How do you get a small protein to grip a surface that is greasy in the middle, charged around the rim, and edged by a strand whose backbone needs hydrogen-bond partners? That was the problem posed by this site on a YgiT-type zinc finger domain-containing protein from Mycoplasmatota. The structures and outcomes you will hear about were all computed, and real binding may differ.

Here is the target: MPKLFKTKSVHMSFVQKKNLYAEYKSAVKQGFIAGPAASFNEFISMPNFDIMVDMKCLHCGFELTVNFSGYAHFMETEGAAFPVDVCSHCGKLQFVPLDIYHKLID

And here is the starting binder, 85 residues long: GLPKVREVSPEEFVAYVIRKARKVLNLEDAKEFLKMLIKALDLLYEEMKDQESFYIFIGGEIFRIPREDLKEIANRLKYELKELQ

Predicted starting complex, target first:
């Protein structure tokens, strides 16, 4: 569980669940995740499946809630996670979790 | 797709970070990003003393970084920031 920022669970539609499962199966097929792939029902029953993180850009202030289901395992079982991404609004590599944003601007 | 976890040396991580910043950002923005990253690494080291490793997600890649490497990485990034032209 990350100590520096909050996550939240959200309700996901059937279509959203199917899309995430398709990505998971592709990752297993490509060798990014050890096979064999879990079934759809097993995959959507994992406790970290629906983890969302509020992100904010340190440069332009754009906010977006993103799904971290593929990374949630690492955040809760392997140690602290620190995501930095390209902001979808301004293109700068300044997109960080909201709680970390607040800690960094002090 | 889901990215693969990478385990890299401090030198390899810093090289990736510099290459990525230069590829996607102009000089001023790259300096701003590096200042932010250095501050964030110091924050992780000081705030999360119980963690033996950290998952750092940058630009769609996931890196597992041992705690003992964080200070070396931060120092190397400080040097690279001073040399960035």

The binder laid its second helix across the target's L58, F82, V84 and L104, and paired its first strand with the target's backbone from A80 to V84. In each round, a script mutated the best design so far.

We began with F54V, and the binder's predicted hold tightened greatly. In the first strand, the phenylalanine had rested against the target's A80, which the valine only grazed. Less contact hardly explains a gain, though a smaller, beta-branched residue may have suited the strand better. V54 was carried forward.

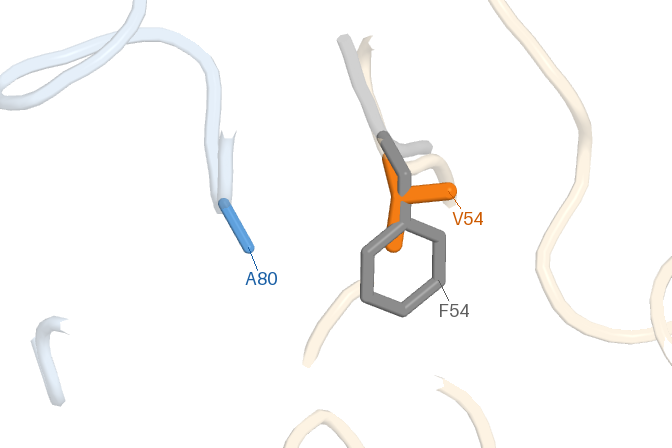
F54V beside the target's A80, with the old side chain in gray, the new one in orange and target residues in blue. Each close-up shows one of several predicted models, with close polar atoms joined by dashes; the discussion ignores those that don't recur across predictions.

Round two's variant, L2Q/V5W/M36V, was predicted to bind far less tightly than the best design so far, and was dropped. The binder's L2 and V5, in its opening loop, had touched the target's H73 and F74, while M36 reached from the second helix to the target's L58, V84, V96 and L104. The mutant could not be placed reliably, and no single mutation could be blamed.

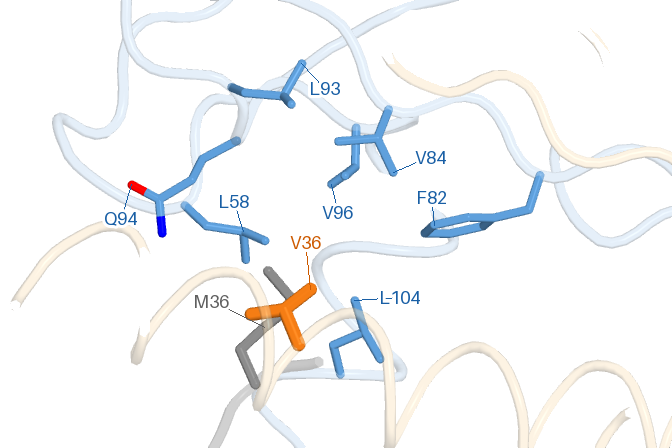
M36V among the target's L58, F82, V84 and L104.

With Y55K in round three, predicted binding diminished. The tyrosine, in the first strand, had lain against the target's F74 and hydrogen-bonded to its E78. Lysine made a salt bridge to E78 but left F74, and backbone pairing shifted from the target's A80 and F82 to A81. Presumably the charge could not repay the lost hydrophobic contact and disturbed pairing. Tyrosine stayed.

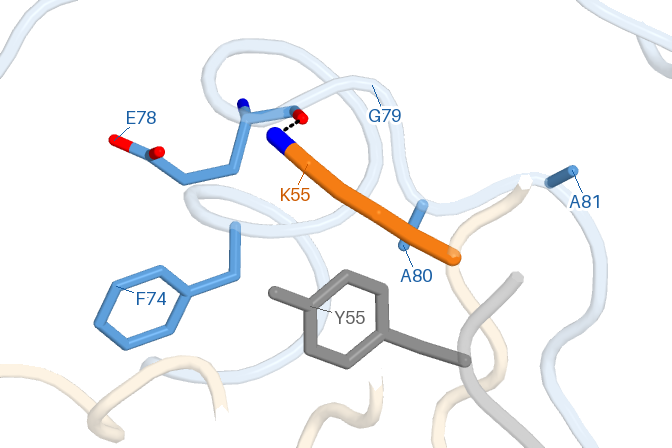
Y55K near the target's F74, E78, A80 and A81.

In round four, E47L sharply weakened predicted binding and was discarded. This glutamate on the second helix had touched the target's L4 and formed a salt bridge with its K103. Leucine reached both but could offer the lysine no countercharge, which probably accounted for the loss.

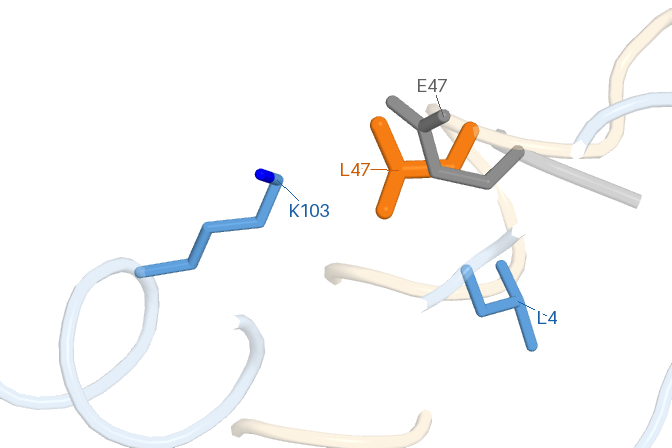
E47L with the target's L4 and K103.

Round five brought M36N/E47Q/Q51N, and the expected hold loosened greatly. No dependable complex emerged, so the set was dropped. It put a polar amide where the binder's M36 had met hydrophobic partners, neutralized its E47, and shortened a loop residue that had only skimmed the target. The first two looked costly, but their effects could not be separated.

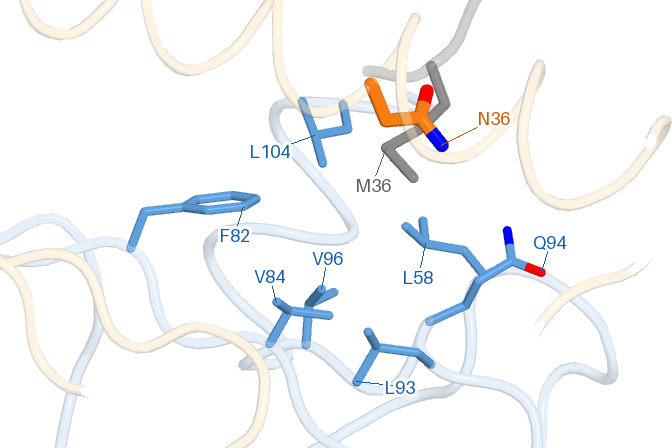
M36N facing the target's L58, F82, V84 and L104.

The V54R variant of round six was predicted to bind much less tightly, with no trustworthy placement on the target. The valine had made only glancing contact with the target's A80. Since both phenylalanine and arginine fared worse, I would infer that this strand position preferred something compact. Valine remained.

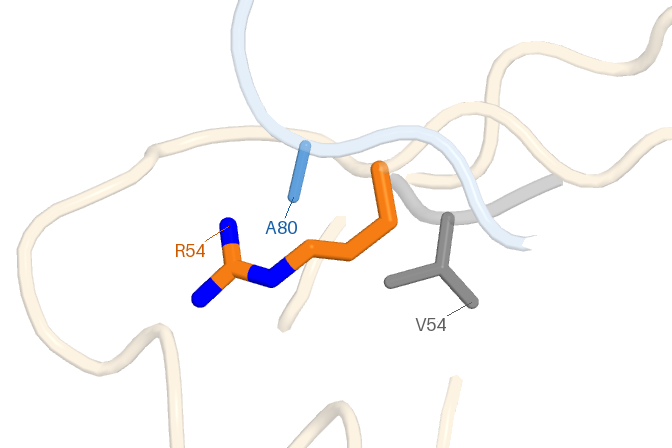
V54R next to the target's A80.

Round seven tried F57I, and predicted binding was enhanced. Isoleucine, in the first strand, gave up the ring's contacts with the target's F74 and A81 but kept Y71, P83 and the backbone bonds to F82 and V84. The binder's G59 also gained a backbone bond to the target's V84. Perhaps the trimmer side chain let the strands pair further along. I57 was kept.

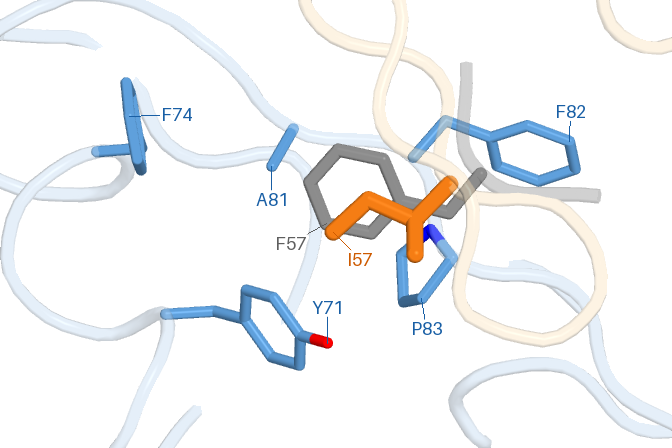
F57I with the target's Y71, F74, A81, F82 and P83.

In round eight, M36I/L44Y greatly weakened modelled binding and was set aside. Both sat on the second helix. Isoleucine lost the methionine's contacts with the target's V84 and L104, tyrosine lost the leucine's contact with its F82, and the binder's E32 let go of the target's H59 and Q94. Either mutation might have unseated the helix.

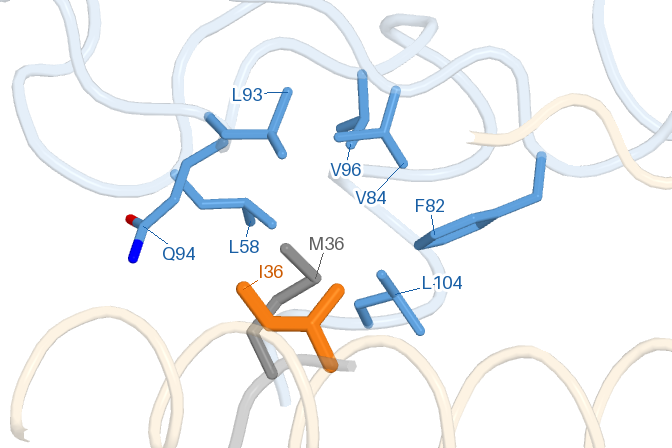
M36I amid the target's L58, V84, Q94 and L104.

Given M48T/S53N/G59R in round nine, the predicted hold tightened. Arginine, in the loop after the first strand, preserved the backbone bond to the target's V84 and reached its F32, V86 and L93, plausibly using its long hydrocarbon stem. Threonine shed most of the methionine's contacts around the target's L4, and asparagine just brushed its E78. The arginine is a tempting explanation, but it was never tested alone. All three were carried forward.

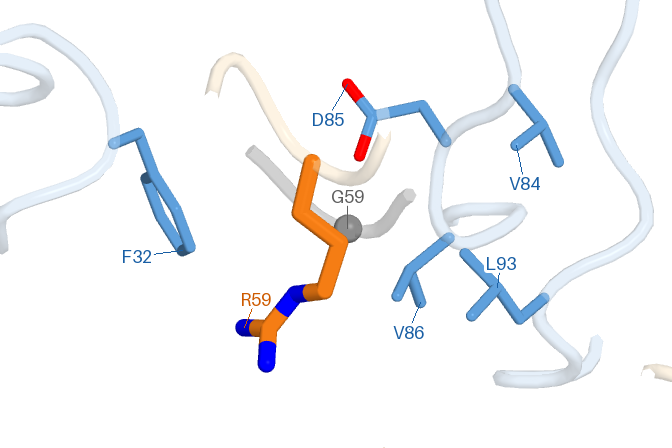
G59R with the target's F32, V84, V86 and L93.

Round ten's variant, E32D/Y55L, was expected to bind more tightly than the best design so far, and replaced it. On the second helix, aspartate lost the hydrogen bond to the target's H59 but retained a backbone bond to its Q94. Leucine kept the tyrosine's strand pairing and contacts with the target's F74, E78 and A81, losing the hydrogen bond to E78, which the binder's R64 now lay against. Apparently a nonpolar side chain sufficed at 55, though the credit belonged to the pair.

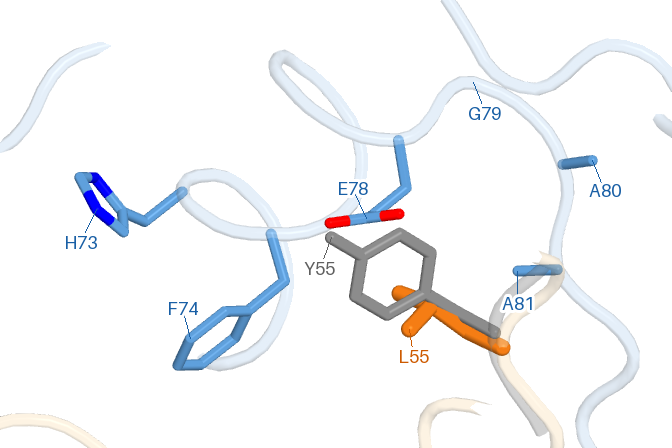
Y55L alongside the target's F74, E78, A80 and A81.

With D29G/D32V/I57T in round eleven, predicted binding fell steeply, and the complex was too uncertain to interpret. The binder's D29 had formed a salt bridge with the target's K92, its D32 had bonded to the target's Q94, and its I57 had met the target's Y71 and P83. Lost charge, glycine in a helix or a more polar strand could each have contributed. None was kept.

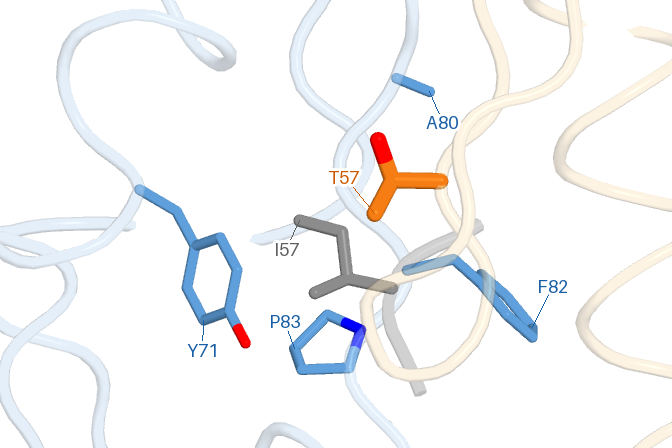
I57T near the target's Y71, F82 and P83.

In round twelve, A40V/E83K weakened predicted binding and was dropped. Valine, on the second helix, kept the alanine's contact with the target's F82 and added L104, while the binder's position 83, on the third helix, had no steady contact either way. The binder's R64 lost its contact with the target's E78. Crowding was possible, but the contacts did not settle the cause.

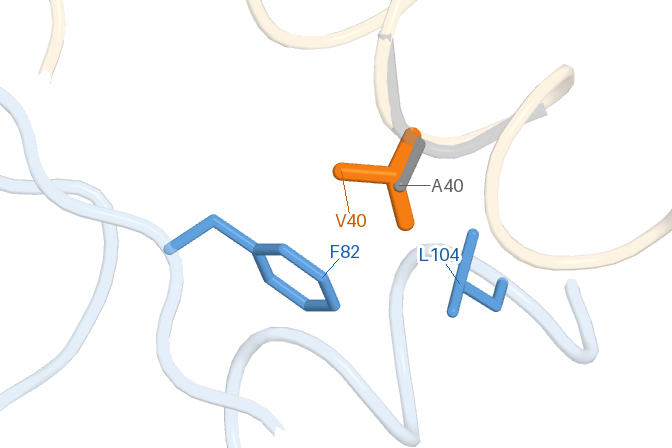
A40V with the target's F82 and L104.

Under G1S/R64Y in round thirteen, the predicted hold stayed about the same. The binder's first residue merely flicked against the target in either form. In the second strand, tyrosine traded the arginine's salt bridge with the target's E78 for a hydrogen bond, suggesting that a charge there was not essential. The earlier design stood.

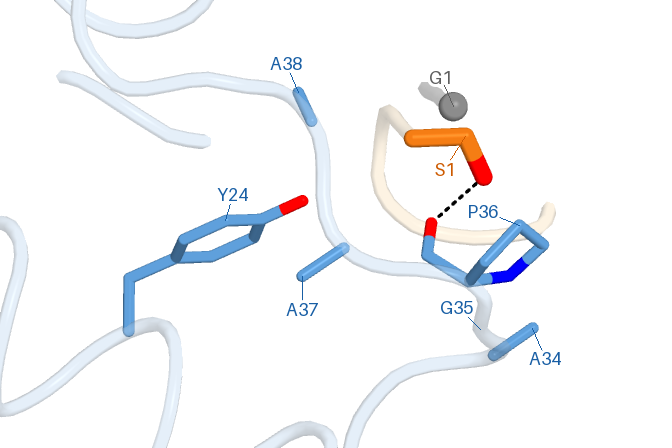
G1S near the target's Y24, A34 and P36.

The round fourteen variant, M36L/G60A/R64G, was predicted to bind less tightly and was not kept. Leucine retained the target's L58 and V84 but missed F82 and L104, and the binder's K39 lost its hydrogen bond to the backbone of that L104. The loop alanine found the target's F32, while glycine abandoned its E78. Either the helix or the strand losses could have mattered.

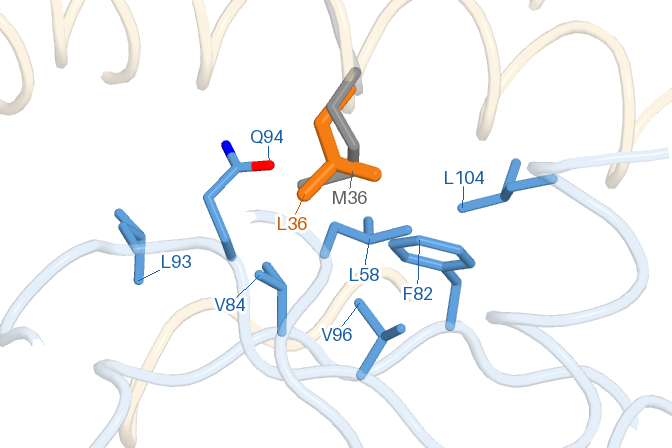
M36L among the target's L58, F82, V84, Q94 and L104.

Round fifteen combined F33I/L55Y/I57V, and modelled binding diminished. Isoleucine, on the second helix, kept the target's L93 but lost V84, and valine in the strand lost the target's Y71. Tyrosine restored the hydrogen bond to the target's E78, evidently without making up for what may have been thinner hydrophobic packing. All three were discarded.

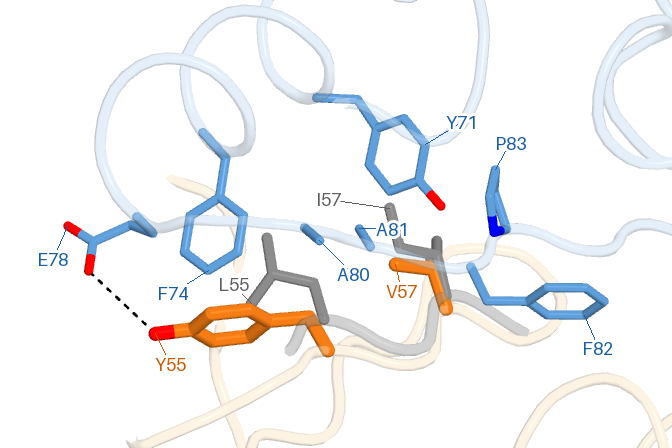
L55Y and I57V with the target's Y71, F74, E78 and P83.

In round sixteen, K23E left predicted binding essentially unchanged. Neither side chain, on the first helix, made steady contact with the target, which probably explained why reversing the charge mattered so little. Lysine stayed.

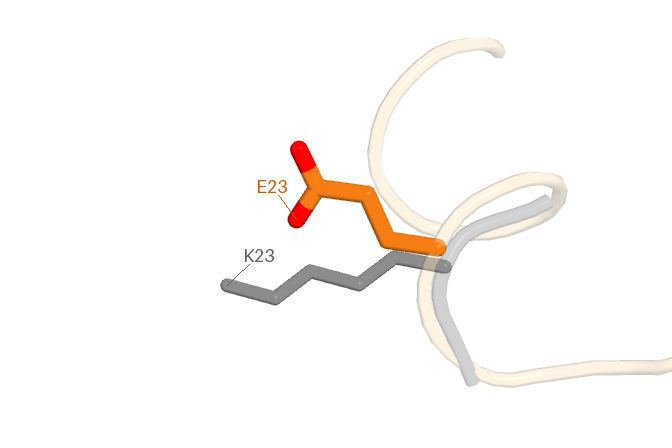
K23E, with no target residue close enough to be drawn.

With G1A/I57V/R59Y in round seventeen, the expected hold loosened. Alanine made only faint contacts, and this time valine kept the target's Y71 and P83. Tyrosine retained the target's V84 and V86 but lost L93, and the binder's R64 slipped from the target's E78. Those losses may have counted, though nothing isolated them. The set was dropped.

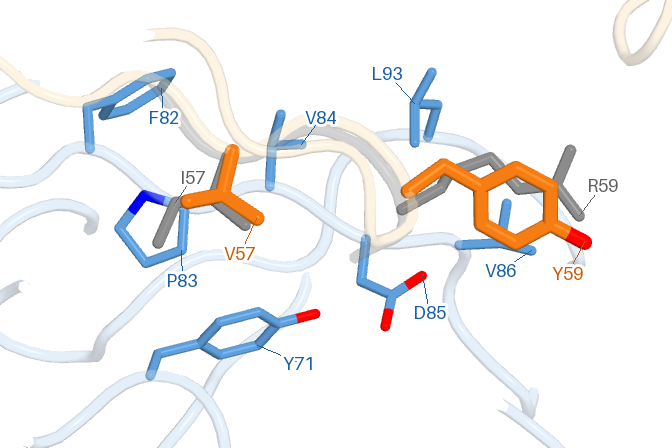
I57V and R59Y with the target's Y71, P83, V86 and L93.

Round eighteen's M36F/I58L variant was predicted to bind far less tightly and was rejected. Phenylalanine kept all the methionine's partners and added the target's V96, and leucine in the strand still met its V84. Yet the binder's D32, F33 and R64 lost contacts with the target's Q94, V84 and E78, respectively. A rigid ring may have displaced its neighbors, although the strand mutation could also have been responsible.

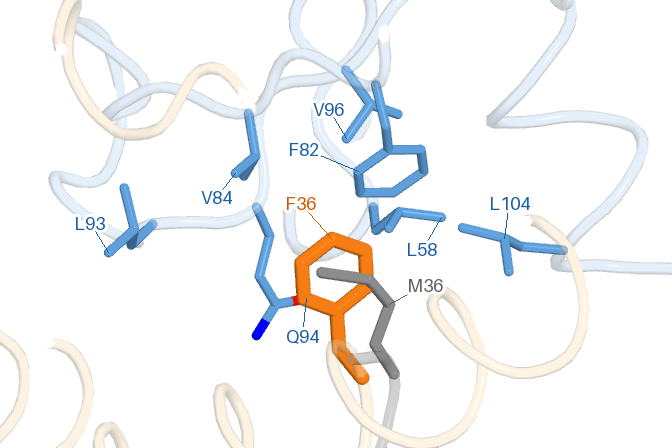
M36F among the target's L58, F82, V84, V96 and L104.

In round nineteen, M36A sharply diminished predicted binding. Alanine scarcely reached the target's L58 and L104 and lost F82 and V84, while the binder's K39 also released the target's L104. Here position 36 was changed alone, and the result suggested that a long side chain was needed to fill that hydrophobic hollow. Methionine stayed.

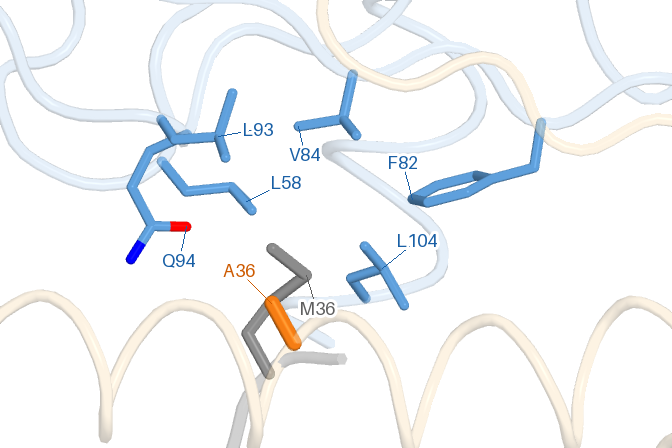
M36A facing the target's L58, F82, V84 and L104.

The best design overall was therefore the one from round ten, carrying E32D/M48T/S53N/F54V/Y55L/F57I/G59R. It had a confidently modelled interface and was predicted to bind far more tightly than the start.

Here is its sequence: GLPKVREVSPEEFVAYVIRKARKVLNLEDAKDFLKMLIKALDLLYEETKDQENVLIIIRGEIFRIPREDLKEIANRLKYELKELQ

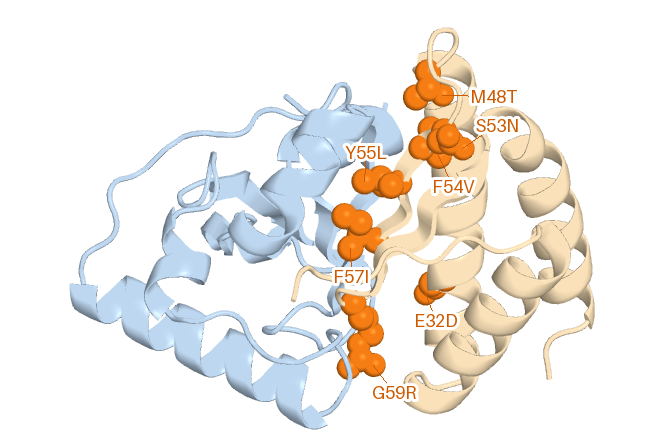
The final complex, with the target in pale blue, the binder in pale orange and the side chains that differ from the start as orange spheres.

So what did this target want? On the binder's helix, the predictions favored a long, flexible methionine at 36, among the target's L58, F82, V84 and L104, with hydrophobic neighbors at 33, 40 and 44. Every variant replacing that methionine fared worse, though only alanine was tested alone. They favored glutamate over leucine at 47, near the target's K103, although that salt bridge was not seen in the final model.

Along the binder's strand, they favored backbone pairing with the target's A80, F82 and V84, supported by compact valine at 54 and isoleucine at 57. Leucine at 55, against the target's F74, and arginine at 59, against its V86 and L93, were favored too, but only as parts of combined mutations. At the rim, the binder's D29 and R64 paired with the target's K92 and E78, though neither charge was shown to be essential.

What the predictions advised against was bulk at 54, lysine at 55, emptying the hollow at 36, and assuming that more contacts must mean a better design.